# Fitting a helical minibinder to FadD13

The site on FadD13, a long-chain-fatty-acid–CoA ligase from Nocardiaceae, posed a problem of mixed chemistry. An acidic helix with an exposed phenylalanine lay beside short strands and loops bearing small residues and positive charges. A binder had to accommodate both kinds of charge while covering the nonpolar surface between them.

Target sequence: MIITGGENVYPAEVEEALFDHPAVAEVAVIGTPDEKWGEAICAVVVPRPGATVDLEELRSHAAERIGRYKLPRRLELLNCLPRNAAGKVLKTELRRRYNTLS

Starting 77-residue minibinder: GLSEEEEMTLATAALYDIFSEAFAEAKRAGSPAEGERILRRGLERGQRALSRSRYPAVRATAEYRFERWLRKYRRHQ

Backbone model:
Amino acid sequence: MIITGGENVYPAEVEEALFDHPAVAEVAVIGTPDEKWGEAICAVVVPRPGATVDLEELRSHAAERIGRYKLPRRLELLNCLPRNAAGKVLKTELRRRYNTLS
Amino acid sequence: GLSEEEEMTLATAALYDIFSEAFAEAKRAGSPAEGERILRRGLERGQRALSRSRYPAVRATAEYRFERWLRKYRRHQ
């Protein structure tokens, strides 16, 4: 659960909208601390090989499916997402990694 | 040998290719049930491609990632 600008946002809904983008191989959505919004929605994306993706493209694509306040305000690119032995994404590690950058 | 991170990077690319191909085939199926069977054959291929990795996370990731492809298919039925 992310609270951004006083609104509740479920990461899974945002992730599904972003995953539909043809340049996205993997995505995880986290909240990161933000002076303006309390939390900002951060998309951590692994692009498919040979593809490029930027924040505006992802926002425009996702806006067709979800409300504007749910759209990511930050984008981070990785080669792979950290996962536990069950293959589940370790969002605690992603939050730790990107909280120090904000 | 390759590190877990290096194997996961290769796995991400391989699974994207396997699942996107299965997804395109499933969209051409004559019924939703046939399409889901096609997708599940894609899952089996992804699991086999990663089955020899020494890293549990790499061996397990095909099933976890497949769930997003299955949900995507069902949304468009």
């Amino acid at each position: 659960m992310i609270i951004t600008g006083g609104e509740n946002v479920y990461p899974a809904e945002v992730e599904e909208a972003l995953f539909d983008h043809p340049a996205v191989a993997e995505v995880a959505v986290i909240g990161t601390p933000d002076e303006k919004w309390g939390e900002a929605i951060c998309a951590v994306v692994v692009p498919r090989p040979g593809a490029t993706v930027d924040l505006e493209e992802l926002r425009s694509h996702a806006a067709e499916r979800i409300g504007r306040y749910k759209l990511p305000r930050r984008l981070e690119l990785l080669n792979c997402l950290p996962r536990n032995a069950a293959g589940k994404v370790l969002k605690t590690e992603l939050r730790r990694r990107y909280n120090t950058l904000s | 040998g390759l590190s877990e991170e290096e194997e996961m990077t290769l796995a991400t690319a391989a699974l994207y290719d396997i699942f996107s191909e299965a997804f395109a085939e499933a969209k051409r199926a004559g019924s939703p049930a046939e399409g889901e069977r096609i997708l599940r054959r894609g899952l089996e291929r992804g699991q086999r491609a990663l089955s020899r990795s020494r890293y549990p996370a790499v061996r397990a990731t095909a099933e976890y990632r497949f769930e997003r492809w299955l949900r995507k298919y069902r949304r468009h039925q």

Every structure and binding effect described here was computed by modelling the interface, and none was measured.

Initially, binder helix 1 lay against target P22, A25, R48, P49, N79, C80 and R83. Binder helix 3 ran from the target loop at A85–K88 to the acidic helix carrying E15, E16, F19 and D20. Each step modified the best design so far and was compared with it.

## Step 1: R65M+R75E

This pair was predicted to be neutral and was not kept. In helix 3, binder R65 had formed a salt bridge with target E26 while sitting near the like charge of target R83, and binder R75 had paired with target E16 and D20. The variant adopted a different pose, with M65 against target E16 and E75 only grazing target R48. The similar outcome therefore said little about the value of the original contacts.

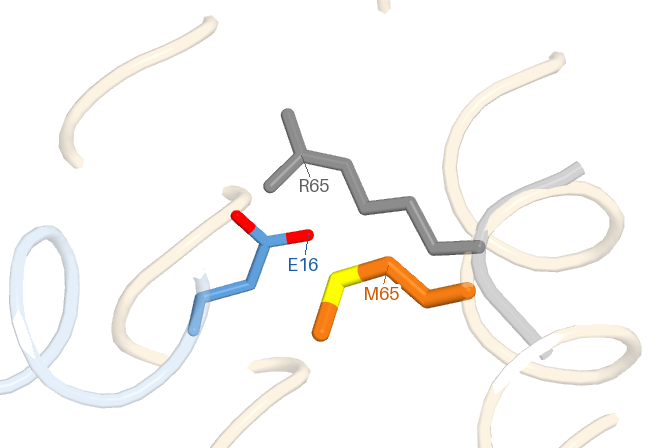
R65M near target E16, with the old binder laid onto the new pose; the old side chain is gray, the new one orange and the target blue. These views use one predicted model apiece and draw its polar contacts as dashes; the text counts only contacts that most of the models share.

## Step 2: E5F+R75H

These replacements were predicted to be strongly deleterious, leaving no reliable pose. Binder E5, in helix 1, had rested against target C80, and phenylalanine added bulk there. Histidine at binder position 75, shorter and mostly uncharged, could hardly reproduce arginine's salt bridges to target E16 and D20. Either change may have been responsible.

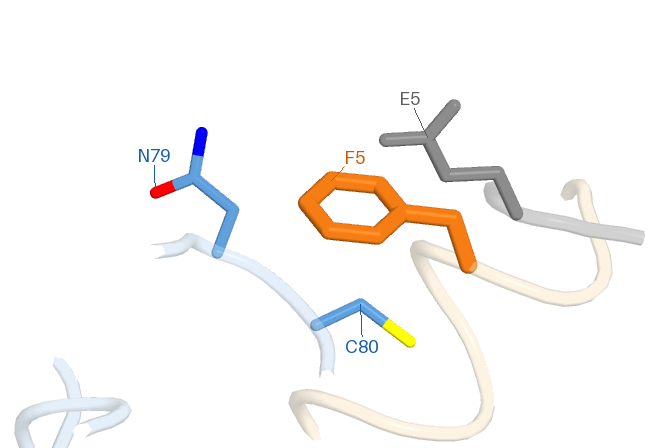
E5F beside target N79 and C80.

## Step 3: K72R

With K72R, the binder was predicted to bind more weakly. Its helix 3 lysine had lain against target D20, whereas arginine contacted target F19 and hydrogen-bonded to the backbone of F19, V24 and A25. Binder R68 also gained a salt bridge with target E16. However, R72 approached the positive target R48, and binder Y16 lost contact with target A25. These costs may have outweighed the new bonds.

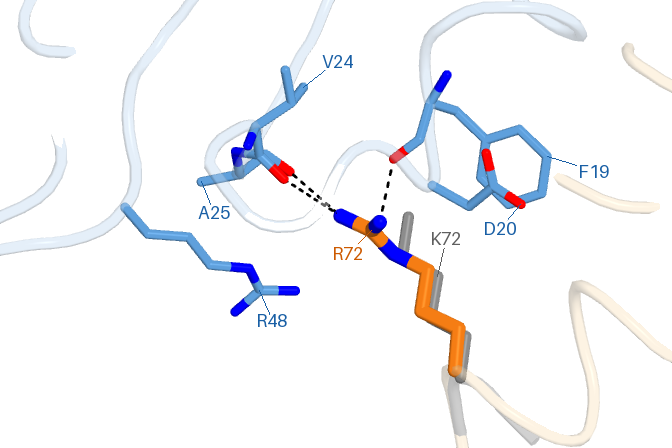
K72R among target F19, D20, V24, A25 and R48, with the old binder laid onto the new pose.

## Step 4: Y64L+W69I

Predicted binding was far weaker with this pair, and the binder could not be placed with confidence. In helix 3, binder Y64 had covered target G87 and K88, and binder W69 had met target F19. Leucine and isoleucine remained hydrophobic but lacked the broad rings suited to covering flat backbone or another aromatic group. Their individual effects could not be separated.

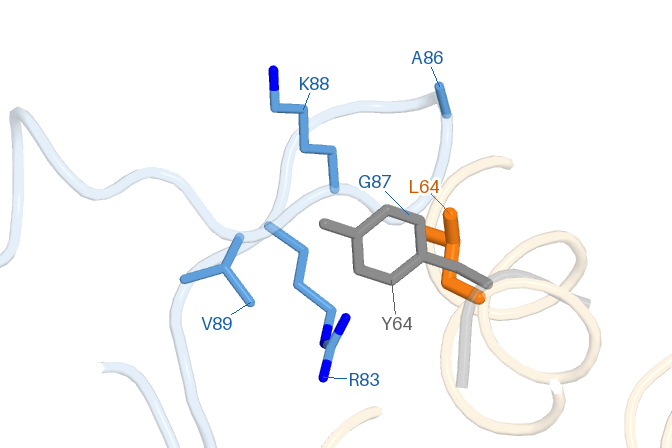
Y64L near target R83 and A86–V89, with the variant laid onto the earlier pose.

## Step 5: R68Y+R75H

The combination was predicted to be highly deleterious. Binder R68, in helix 3, had made a salt bridge with target E15, lain against F19 and hydrogen-bonded to the V27 backbone. Tyrosine could offer a ring to F19 but no charge to E15. With binder R75 also replaced, considerably less positive charge faced the acidic helix, perhaps explaining why no dependable pose emerged.

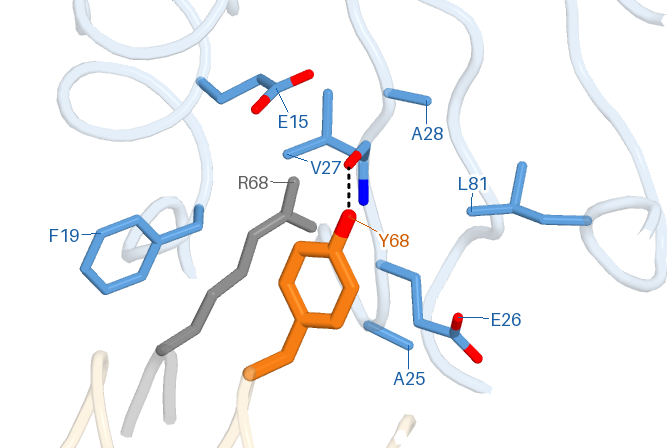
R68Y with target E15, F19, A25–A28 and L81.

## Step 6: R68H+R75Q

This variant was predicted to bind much more weakly, and its placement was uncertain. Histidine and glutamine can donate hydrogen bonds, but they lack arginine's reach and dependable charge. Polarity alone apparently could not replace the binder's combined salt bridges to target E15, E16 and D20.

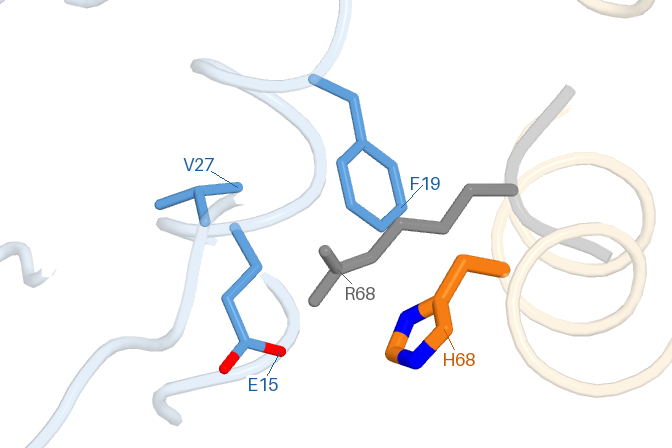
R68H facing target E15, F19 and V27.

## Step 7: E5D+R68Y

A large deleterious effect was predicted for this pair, again without a trustworthy pose. Aspartate shortened the binder side chain beside target C80, while tyrosine removed the charge facing target E15. Binder R75 was intact this time, which pointed toward R68 as important, although E5D could have contributed.

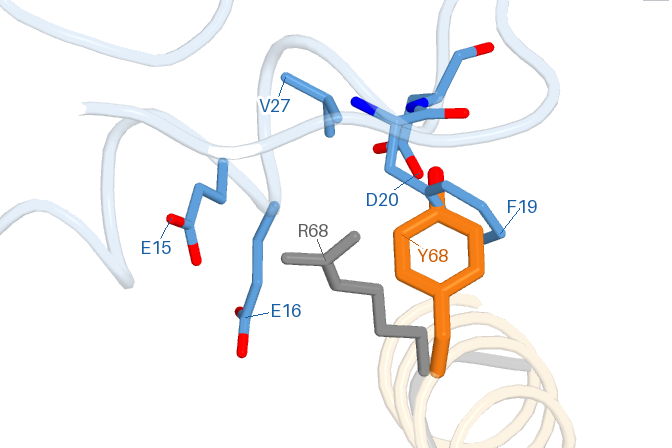
R68Y near target E15, E16, F19, D20 and V27, with the variant laid onto the earlier pose.

## Step 8: E5L+H76Y

Together, these replacements were predicted to weaken binding greatly. Binder L5 touched target C80 just as glutamate had. Near the end of helix 3, binder H76 had only brushed target D20, and tyrosine found no consistent partner. These small contact changes did not explain so large a loss, and the starting design remained the best so far.

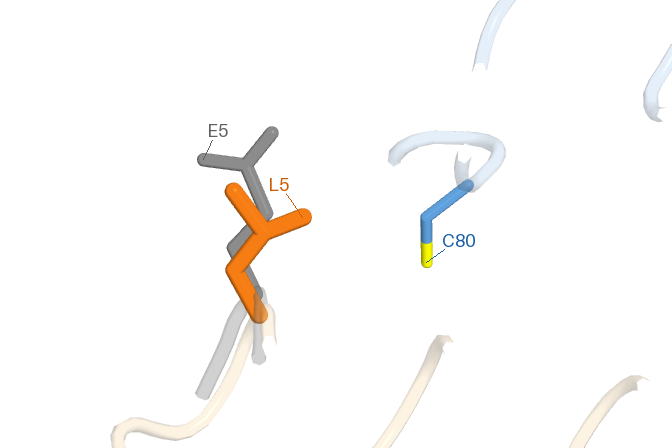
E5L beside target C80.

## Step 9: Y16W+Y55F

This pair was predicted to be beneficial and was carried forward. In helix 1, binder Y16 had hydrogen-bonded to the backbone of target P22 and rested against A25 and R48. Tryptophan gave up that bond but extended the contact to target P49, plausibly because its larger ring covered more nonpolar surface. Binder position 55, in a loop, had no lasting target contact with either side chain. W16 was thus the more obvious explanation, but neither replacement was tested alone.

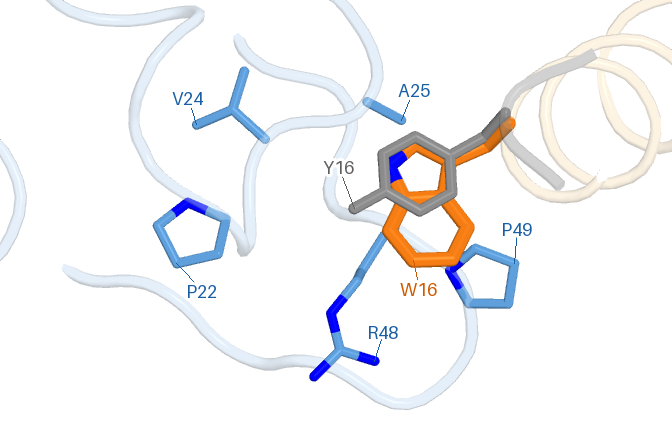
Y16W among target P22, V24, A25, R48 and P49.

## Step 10: G46A

The G46A variant was predicted to bind more tightly and became the best design so far. Binder position 46, in helix 2, made no persistent target contact before or after, so contacts did not explain the gain. Alanine favors helices more than glycine does and may have steadied the binder's fold.

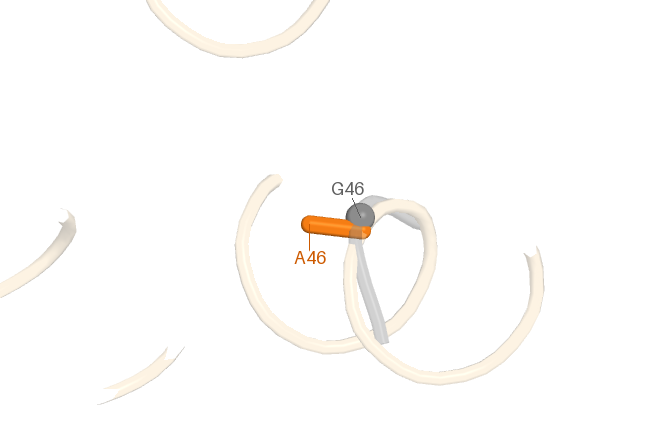
G46A, with no target residue close enough to be drawn.

## Step 11: R71T

R71T was predicted to be deleterious and was dropped. Binder R71, in helix 3, had formed a salt bridge with target E16, which the short, neutral threonine scarcely reached. Elsewhere, binder E5 regained contact with target C80, while binder W16 lost target P49. The lost charge pair was a likely cause, possibly compounded by that shift.

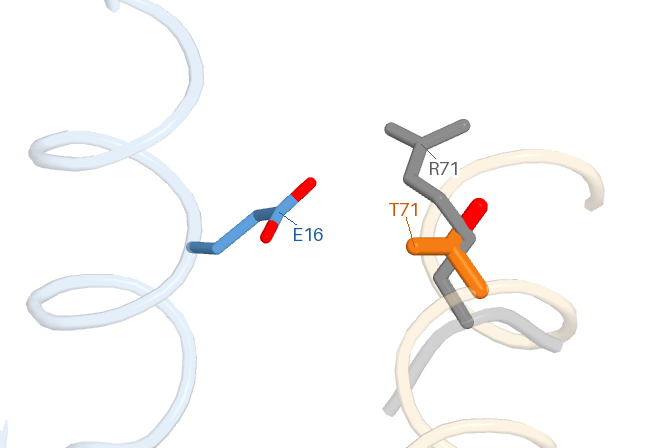
R71T opposite target E16.

## Step 12: W69R

Much weaker binding was predicted for W69R, with no well-defined pose. The binder's tryptophan had lain against target F19, and arginine put a flexible, charged group in place of that broad ring. Together with step 4, this suggested that F19 needed an aromatic partner here, despite the acidic residues around it.

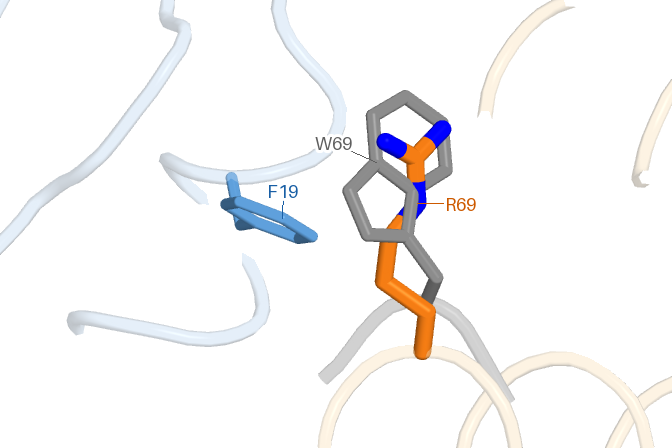
W69R next to target F19.

## Step 13: R65Q

This replacement was predicted to tighten binding and was kept. Binder R65 had paired with target E26 at the price of lying near positive R83. Glutamine stayed against E26 and hydrogen-bonded to both target R83 and the A25 backbone. Binder T12 also gained packing and a hydrogen bond with target E26, while binder R68 lost a salt bridge to it. Binder T61 exchanged its hydrogen bond to target R83 for packing. A neutral amide, able to donate and accept hydrogen bonds, apparently suited this spot between opposite charges.

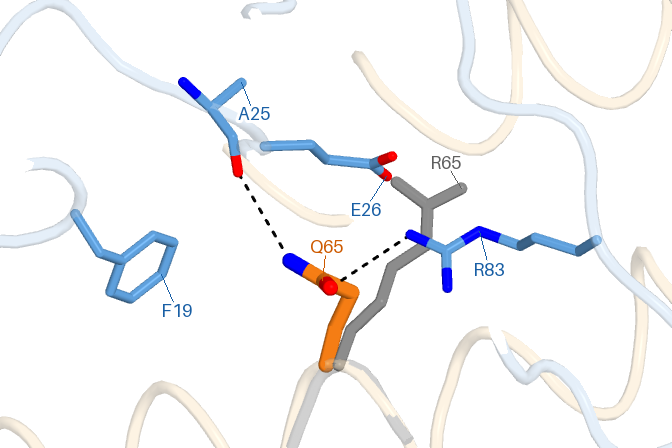
R65Q among target F19, A25, E26 and R83.

## Step 14: R68D

On its own, R68D was predicted to be severely deleterious, and no convincing pose remained. Aspartate brought negative charge toward target E15 and could neither match arginine's reach along F19 nor donate a hydrogen bond to the V27 backbone. This supported the suspicion from steps 5–7, although charge reversal was a harsher test than charge removal.

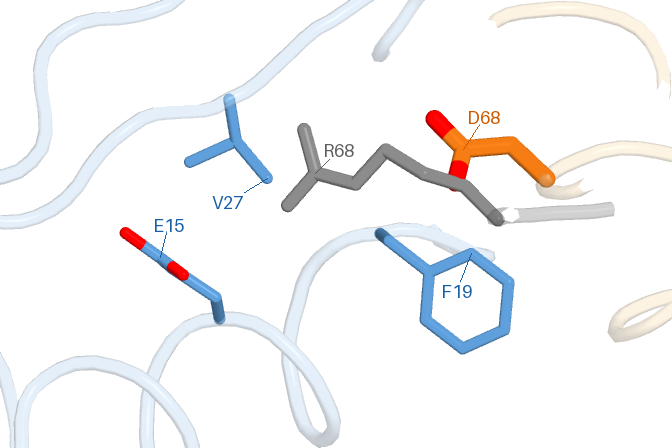
R68D facing target E15, F19 and V27.

## Step 15: K72E

The binder was predicted to bind far more weakly with K72E, and its position became unreliable. By this stage, binder K72 lay against target F19, on the helix bearing E16 and D20. Glutamate was probably repelled by those acids. Since arginine had also fared worse, the side chain's shape seemed to matter alongside its charge.

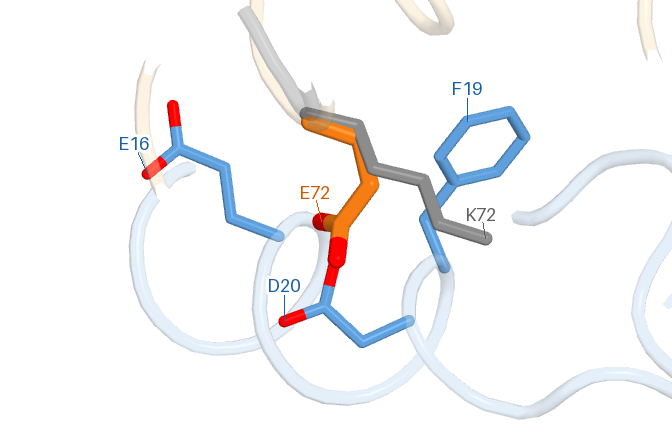
K72E near target E16, F19 and D20, with the variant laid onto the earlier pose.

## Step 16: A60R+H76E

This pair was predicted to be strongly deleterious and was discarded. In helix 3, binder R60 still touched target A86, as alanine had, while E76 lost histidine's faint contact with target D20. Binder Q65 gained a hydrogen bond to target E26, and binder K72 a salt bridge to target D20. However, the binder lost the hydrogen bonds from T12 to target E26 and from Q65 to target A25, along with T61's packing against target R83. Arginine's bulk may have disturbed this network, but H76E could also have contributed.

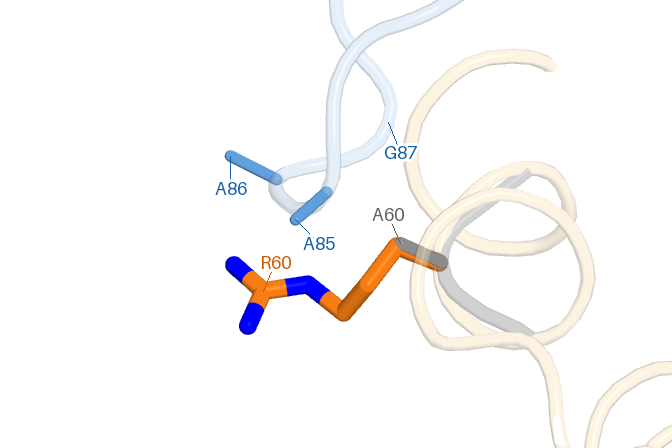
A60R beside target A85, A86 and G87.

## The resulting design

The best design overall carried Y16W+G46A+Y55F+R65Q. It was predicted to bind far more tightly than the starting design, with a confidently modelled interface.

Final sequence: GLSEEEEMTLATAALWDIFSEAFAEAKRAGSPAEGERILRRGLERAQRALSRSRFPAVRATAEYQFERWLRKYRRHQ

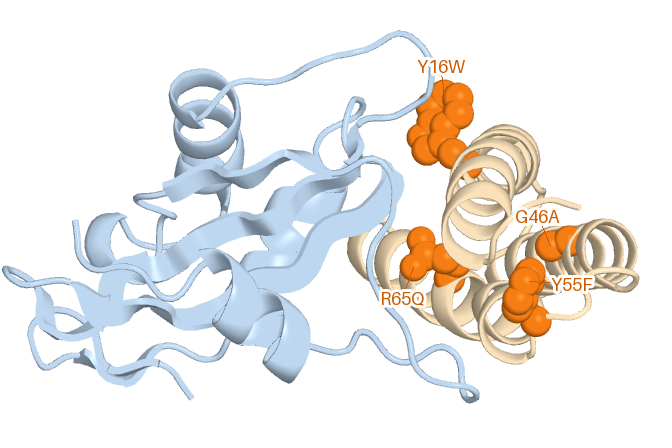
The final complex, with the target pale blue, the binder pale orange and side chains that differ from the start shown as orange spheres.

## What this target wants from a binder

Along the target's acidic helix, the predictions favored long, positive binder side chains: R68 toward target E15 and the V27 backbone, R71 toward target E16, and lysine at position 72. Binder R75 bridged target E16 and D20, though it was never replaced alone.

Nonpolar surfaces were best served by aromatic rings, with binder W69 on target F19 and, on evidence from paired replacements, W16 on target A25, R48 and P49 and Y64 on target G87–V89. Between target E26 and R83, the predictions favored neutral, polar Q65, supported by binder T12 and T61. Away from the interface, they preferred alanine to glycine at binder position 46.

The predictions argued against acids at binder positions 68 and 72, arginine at 69 or 72, and a short, neutral residue at 71. More tentatively, they discouraged bulk at binder position 60, where alanine fitted against target A86.